# Side-chain swaps in a nanobody against a fission yeast EH domain

The target was the EH domain of the uncharacterized calcium-binding protein C800.10c from Schizosaccharomyces pombe.

Target sequence: DLTSFCQLFSNVDKAHKGYVSGSEAYSFFLASKLPEDVLAQIWDLSDTNSNGKLNIGEFCISLYLIKLKLSGKELPKVLPSSMLSSVAPL

Starting nanobody, numbered sequentially along the chain: EVQLLESGGGLVQPGGSLRLSCAASGFTISNALMSWVRQAPGKGPEWVSGISPFGGRTYYADSVKGRFTISRDNSKNTLYLQMNSLRAEDTAVYYCAKEKYKFVFGVFEYRGQGTLVTVSS

A model of the two together, with the target as the first chain:
Amino acid sequence: DLTSFCQLFSNVDKAHKGYVSGSEAYSFFLASKLPEDVLAQIWDLSDTNSNGKLNIGEFCISLYLIKLKLSGKELPKVLPSSMLSSVAPL
Amino acid sequence: EVQLLESGGGLVQPGGSLRLSCAASGFTISNALMSWVRQAPGKGPEWVSGISPFGGRTYYADSVKGRFTISRDNSKNTLYLQMNSLRAEDTAVYYCAKEKYKFVFGVFEYRGQGTLVTVSS
């Protein structure tokens, strides 16, 4: 549901910078009710450029991982390349 | 009580190297988002590098990427910053910081006293 994820990104990135910081995403991530340690793991997996920010593709990955965890599944230890490919057009 | 004690600063020539240490007590360093922050004379603080809890993913400001390496030794509860290819603009007091949150940089809960690095001919 990539269209919904892109709209959420725009709502968090109000300044239209093309990325969100941890502080900009913080309340949004906490609304999931996942523990902070889990959210930190999701952040680390999602920030593929290791720059402390999430671009729109990385943000979409984080939403997918949040949904995965909320459905009771375990997070991957490394992102599958298929997941990276699915957000690359963004 | 949380304490952070930086060491390893000094005077070094351009192109040289230094390794900074930060001994932590009162918490387990691998459970925290840890950062190095520097403050040059007359300037505001500048975030330099961070290391995430548990898996230890490393983060760098563009100005130091490729030259500085953050690491930690969990058995000694100590954070390190290896600084190579130093430039005059790296001159600053360097602080070790424990971040308040586990994935949000720049909201420091505790900071050490700092160690001065001077890069000068």
């Amino acid at each position: 549901d990539l269209t919904s994820f892109c709209q959420l990104f725009s709502n968090v990135d109000k300044a239209h910078k093309g990325y969100v910081s941890g502080s900009e995403a913080y309340s949004f991530f906490l609304a999931s009710k996942l523990p902070e340690d889990v959210l930190a793991q999701i952040w680390d997996l999602s920030d593929t450029n290791s720059n402390g920010k999430l671009n729109i593709g990385e943000f979409c990955i984080s939403l997918y991982l949040i949904k995965l965890k909320l459905s009771g599944k375990e997070l991957p230890k490394v992102l599958p390349s298929s997941m990276l490919s699915s957000v690359a057009p963004l | 009580e949380v304490q952070l004690l930086e060491s390893g600063g000094g005077l070094v020539q351009p192109g040289g190297s230094l390794r900074l240490s930060c001994a932590a007590s009162g918490f387990t360093i691998s459970n925290a988002l840890m950062s190095w922050v520097r403050q040059a004379p007359g300037k505001g603080p500048e975030w330099v590098s961070g290391i995430s809890p548990f898996g230890g993913r490393t983060y760098y400001a563009d100005s130091v990427k490729g030259r500085f390496t953050i690491s930690r030794d969990n058995s000694k509860n100590t954070l390190y910053l290896q600084m190579n290819s130093l430039r005059a603009e790296d001159t600053a007091v360097y602080y070790c910081a424990k971040e308040k949150y586990k994935f949000v940089f720049g909201v420091f809960e505790y900071r050490g006293q700092g160690t001065l690095v001077t890069v000068s001919s």

All structures and binding changes described here were computed, not measured.

## Round 1: F103L + F105H

Under F103L + F105H, the predicted affinity moved downward. In the starting binder, F103 of CDR3 nestled among target residues Y26, F29, E36, L39, A40 and W43, while F105 lay against target G52. The variant could not be placed reliably, so a need for these two large nonpolar rings was only an inference. The starting design remained the current lead.

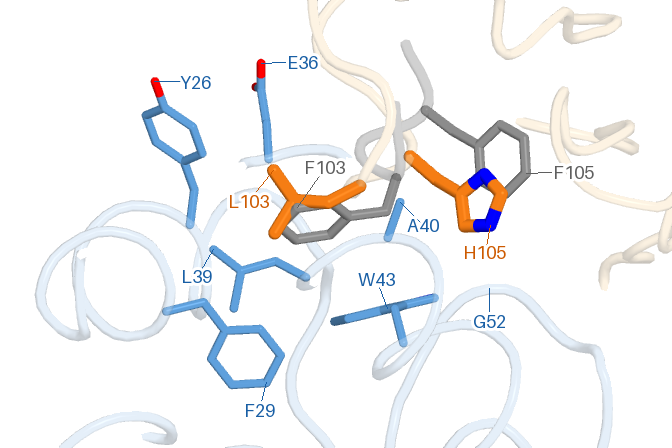
F103L + F105H near target Y26, F29, W43 and G52, with old side chains gray, new ones orange and target residues blue. Here and below, any dashes link polar atoms that lie close in one sampled model; the description keeps to bonds found in a majority of the models.

## Round 2: K102H + V104Y

For the binder carrying K102H + V104Y, modelled association was disfavored relative to the current lead. Binder K102 had formed a salt bridge with target D37, and V104 had rested on target G22, S23 and Y26. No dependable pose emerged. A mostly neutral histidine may have weakened the charge pairing, or tyrosine may have been too bulky.

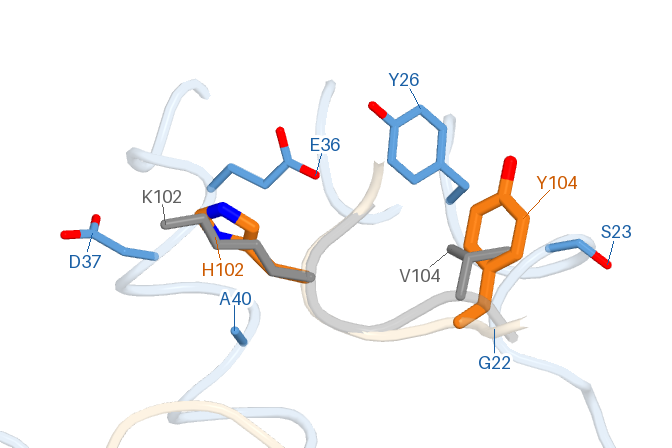
K102H + V104Y with target G22, S23, Y26, E36 and D37.

## Round 3: Y59H + F103Y

Predicted engagement of the target by the Y59H + F103Y variant waned. Y59, in CDR2, had hydrogen-bonded to target D44 and leaned on target S50. The new geometry was uncertain, but histidine has a shorter reach, and a hydroxyl at binder position 103 might have been awkward in its largely hydrophobic pocket.

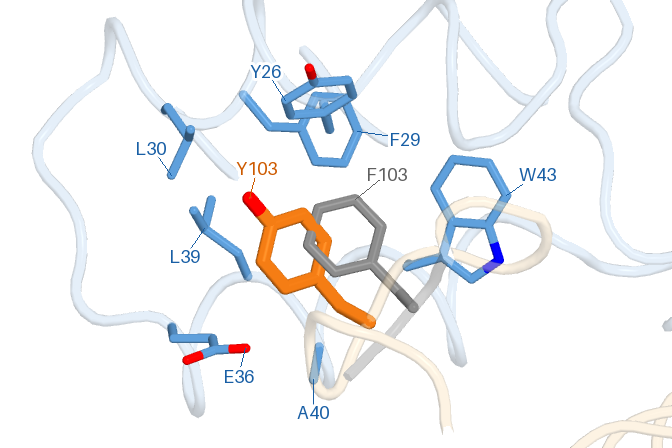
F103Y among target Y26, F29, L39, A40 and W43.

## Round 4: V104D

With V104D, affinity for the target was expected to decrease. The binder's valine had offered a nonpolar surface to target G22, S23 and Y26. Although the variant had no trustworthy pose, this lone swap suggested that a carboxylate, which is costly to strip of water, suited that patch poorly.

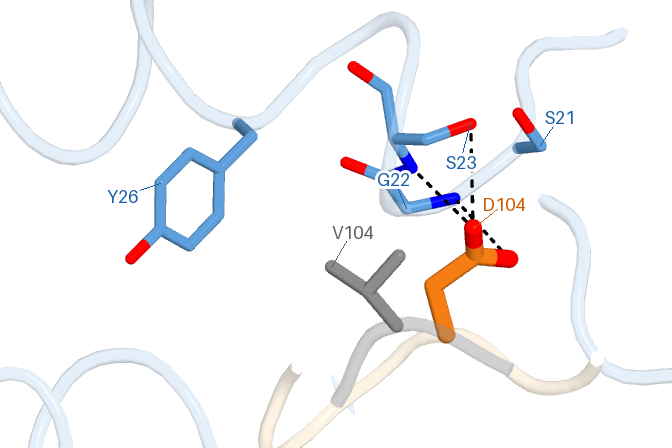
V104D beside target S21, G22, S23 and Y26.

## Round 5: Y101I + V107E

Under Y101I + V107E, the computed affinity moved upward, and this variant became the current lead. In CDR3, I101 kept tyrosine's contact with target Y26 and also reached target E36. E107 grazed target S23, whereas valine had made no lasting contact. Elsewhere, binder Y59 settled against target W43. The added packing may have helped, but neither swap could be credited alone.

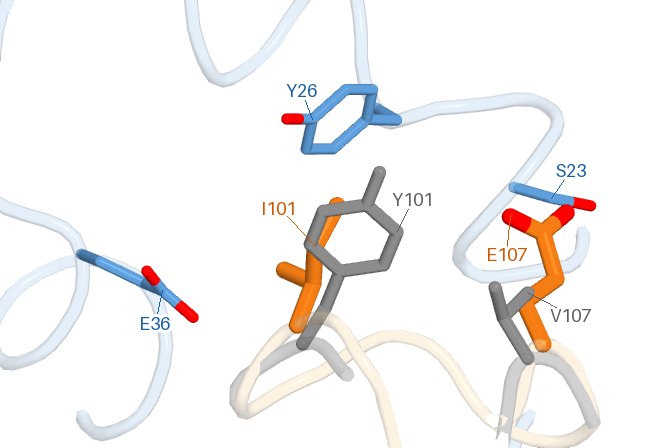
Y101I + V107E with target S23, Y26 and E36.

## Round 6: I101T + F105N

With I101T + F105N, predicted association was less favorable than for the current lead. T101 held on to target Y26 but lost E36. N105 traded phenylalanine's packing against target W43 and G52 for a backbone-to-backbone hydrogen bond with target S23, and binder V104 slipped off target G22 and S23. The new bond apparently did not repay the lost packing.

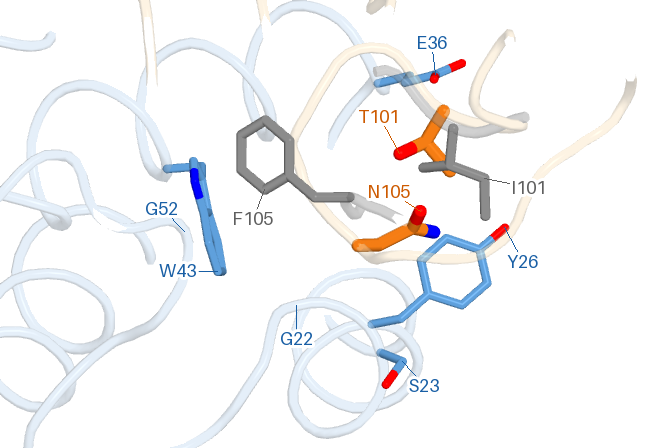
I101T + F105N near target S23, Y26, E36, W43 and G52.

## Round 7: R57K + I101K

Modelled engagement by the R57K + I101K variant intensified, and both swaps were carried forward. Like arginine, K57 in CDR2 hydrogen-bonded to the backbone of target D44 and D47, though its hydrogen bond to target S50 gave way to packing. K101 touched target Y26 but no longer E36. These contacts did not explain the gain, although extra positive charge may have suited the acidic target surface.

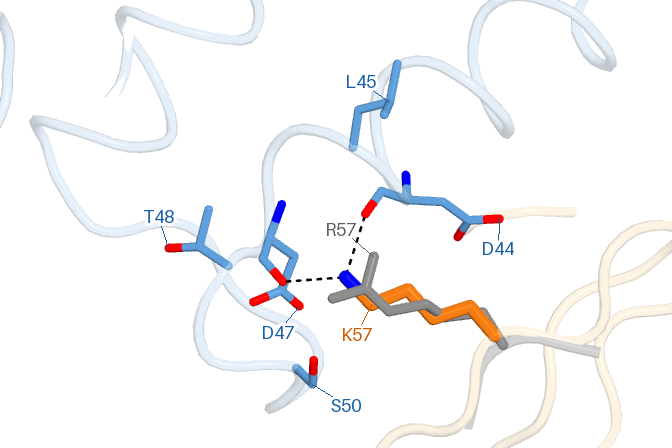
R57K beside target D44, D47 and S50.

## Round 8: G55T

With G55T, affinity was expected to increase, making this variant the current lead. The CDR2 glycine had made no stable contact, whereas threonine hydrogen-bonded to target D44, joining binder S52 and Y59 around that residue. Binder F105 also regained contact with target W43. The gain belonged to this single swap, plausibly because a small hydroxyl-bearing side chain gave the aspartate another partner.

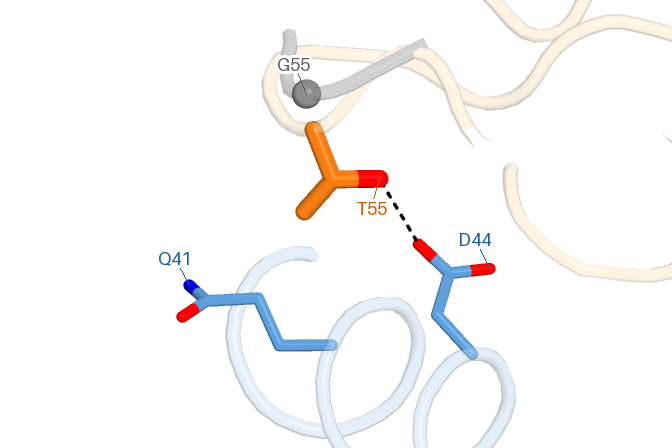
G55T with target Q41 and D44.

## Round 9: K101P + K102L

Under K101P + K102L, predicted affinity moved sharply downward. Binder K101 had rested on target Y26, while K102 had made a backbone hydrogen bond to target E36 and a salt bridge with target D37. The variant's placement was unresolved. Leucine cannot form a salt bridge and proline restricts the backbone, so either could have unsettled CDR3.

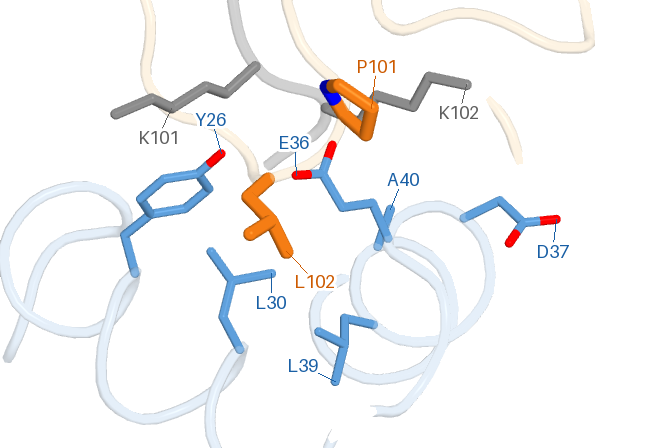
K101P + K102L near target Y26, E36 and D37.

## Round 10: K101A + V104L

For the K101A + V104L binder, computed association was disfavored relative to the current lead. A101 still met target Y26, and L104 covered target G22, S23 and Y26 as valine had. The unchanged contacts left the decline unexplained, with lost charge and altered shape both possible causes.

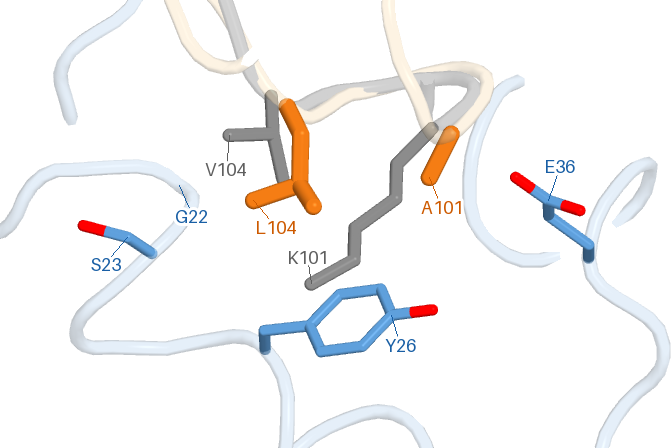
K101A + V104L with target G22, S23, Y26 and E36.

## Round 11: P53R + T58S

Engagement by the P53R + T58S variant was predicted to wane. Binder position 53 had no consistent target contact before or after, and position 58 continued to brush target S50. Farther away, binder K102 lost its bonds to target E36 and D37, and V104 left target S23. Gains elsewhere, including a salt bridge from binder D62 to target K53, apparently did not compensate. The CDR2 swaps may have acted indirectly by shifting the pose.

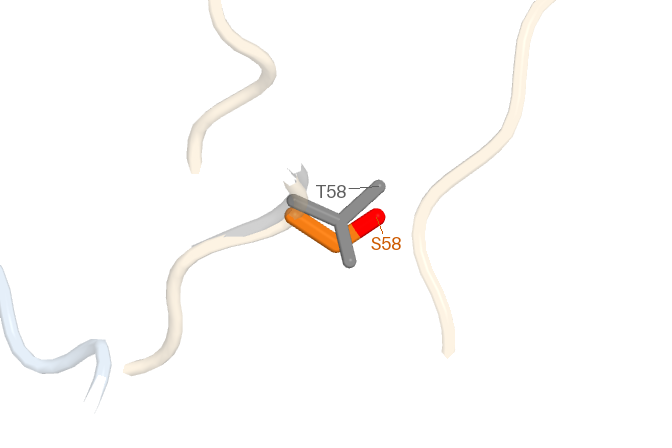
T58S, with no target residue near enough to be drawn.

## Round 12: Y59K + K102N

With Y59K + K102N, affinity was expected to decrease greatly. K59 formed a salt bridge with target D44 but lacked tyrosine's packing against target W43 and D47. N102 merely skimmed target D37 and A40, without lysine's salt bridge or backbone hydrogen bond. Binder V104 also lost target Y26, and F105 lost target W43. A new charge pair seemed a poor exchange for losses across both loops.

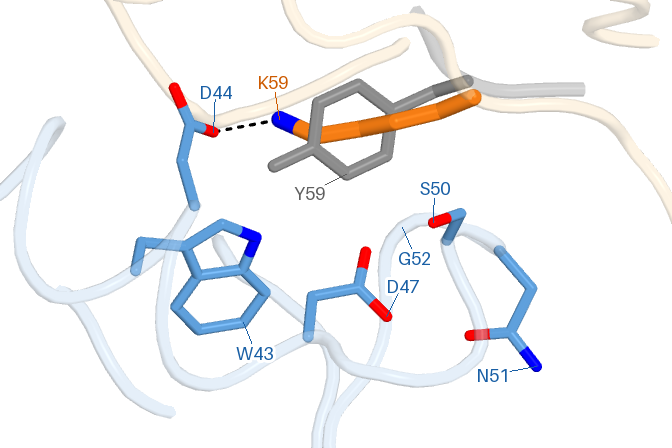
Y59K beside target W43, D44, D47 and S50.

## Round 13: S52T + F54Y

Under S52T + F54Y, modelled affinity fell steeply. Binder T52 kept serine's hydrogen bond to target D44 and added packing, while Y54 stayed against target D37 and added a hydrogen bond. However, binder Y59 shifted from target W43 and D44 toward D47 and N51, and K57 stopped packing against target D44. The slightly larger side chains may have displaced more valuable interactions nearby.

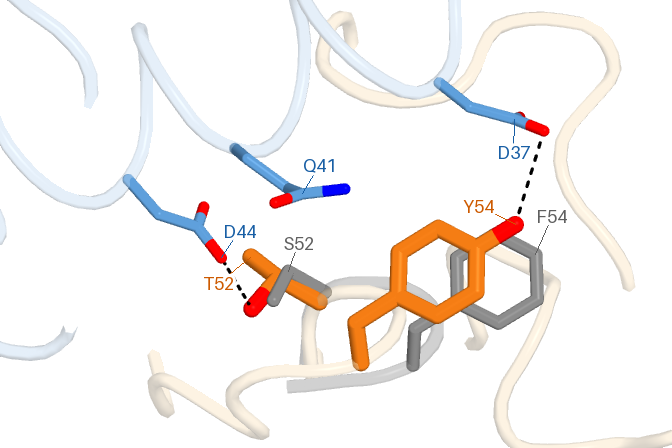
S52T + F54Y with target D37, Q41 and D44.

## Round 14: T55Y + F105S

For the binder carrying T55Y + F105S, predicted association was strongly disfavored relative to the current lead. Y55 gave up threonine's hydrogen bond to target D44 and only grazed target K77. S105 lay on target G22 and S23, whereas phenylalanine had covered W43 and G52. Binder F103 also lost target F29 and E36, suggesting that CDR3 had slid partly out of its seat.

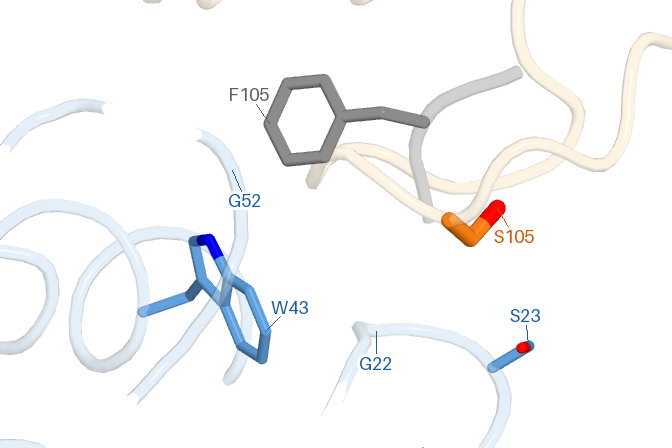
F105S near target G22, S23, W43 and G52.

## Round 15: F54L + Y59E

Computed engagement by the F54L + Y59E variant waned drastically. L54 lost phenylalanine's contact with target D37. E59 hydrogen-bonded to the backbone of target G52, but it brought negative charge close to target D44 and D47, and neither it nor binder F105 retained contact with target W43. Repulsion and lost aromatic packing were both plausible causes.

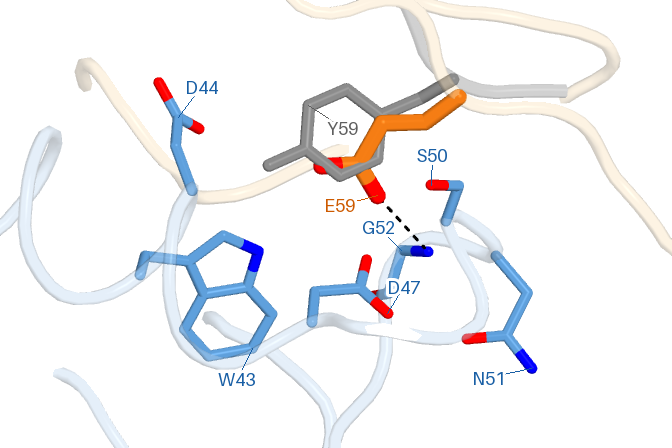
Y59E beside target W43, D44, D47 and G52.

## Round 16: P53L + F103M

With P53L + F103M, a large decrease in affinity was expected. M103 kept target Y26, F29 and W43 but missed E36, L39 and A40, suggesting that it filled the pocket less fully than phenylalanine. Unlike proline, L53 lightly touched target A40 and D44. Binder F54 gained contacts with target Q41 and D44 while Y59 lost target W43 and D44, so a rearranged CDR2 may also have contributed.

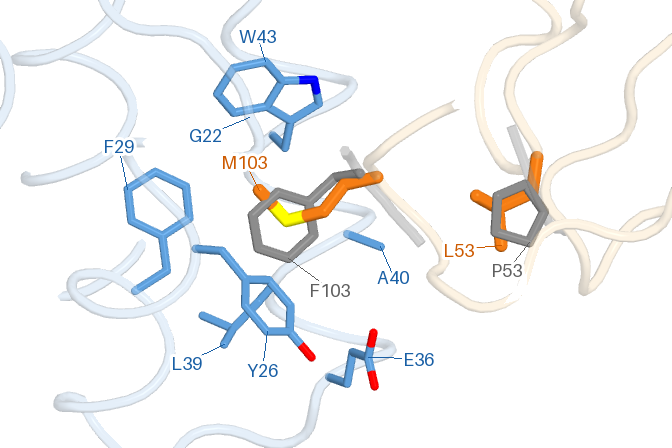
P53L + F103M with target Y26, F29, E36, L39, A40 and W43.

## The final design and what the target favored

The best design was the lead from round 8, which differed from the start by G55T + R57K + Y101K + V107E. Its predicted binding was far better than that of the start, and its interface was modelled with confidence.

Final sequence: EVQLLESGGGLVQPGGSLRLSCAASGFTISNALMSWVRQAPGKGPEWVSGISPFTGKTYYADSVKGRFTISRDNSKNTLYLQMNSLRAEDTAVYYCAKEKKKFVFGEFEYRGQGTLVTVSS

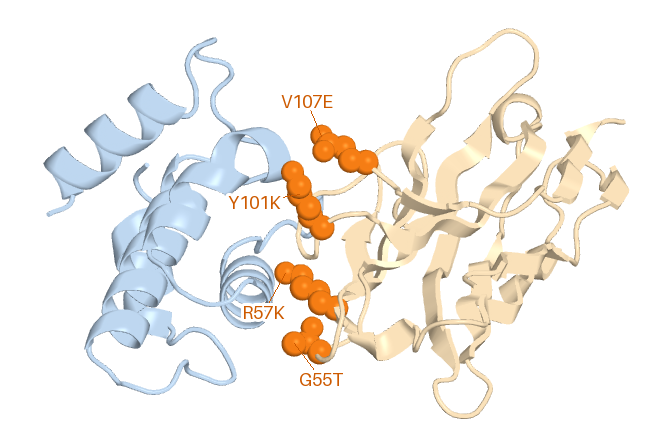
The whole final complex, with the target pale blue, the binder pale orange and the side chains that differ from the start as orange spheres.

In CDR3, the predictions favored phenylalanine at 103 in the pocket lined by target Y26, F29, L39 and W43, a compact nonpolar valine at 104, and phenylalanine at 105 against target W43 and G52. They also favored lysine at 102, paired with target D37. Binder K101 and E107 arrived in paired swaps, so their individual value remained uncertain.

In CDR2, the predictions favored hydrogen-bond donors around target D44: small hydroxyl side chains at binder positions 52 and 55, lysine at 57 reaching the target backbone, and tyrosine at 59, which also packed against target W43. Binder F54 covered target D37. Only T55 had its benefit isolated.

The predictions disfavored aspartate at binder position 104. They also went against variants with an acid at 59, extra bulk at 52 or 55, or replacements for P53, F54, K102, F103 or F105, although all of those came from paired swaps. A new hydrogen bond or salt bridge was generally not favored when it came at the cost of existing packing.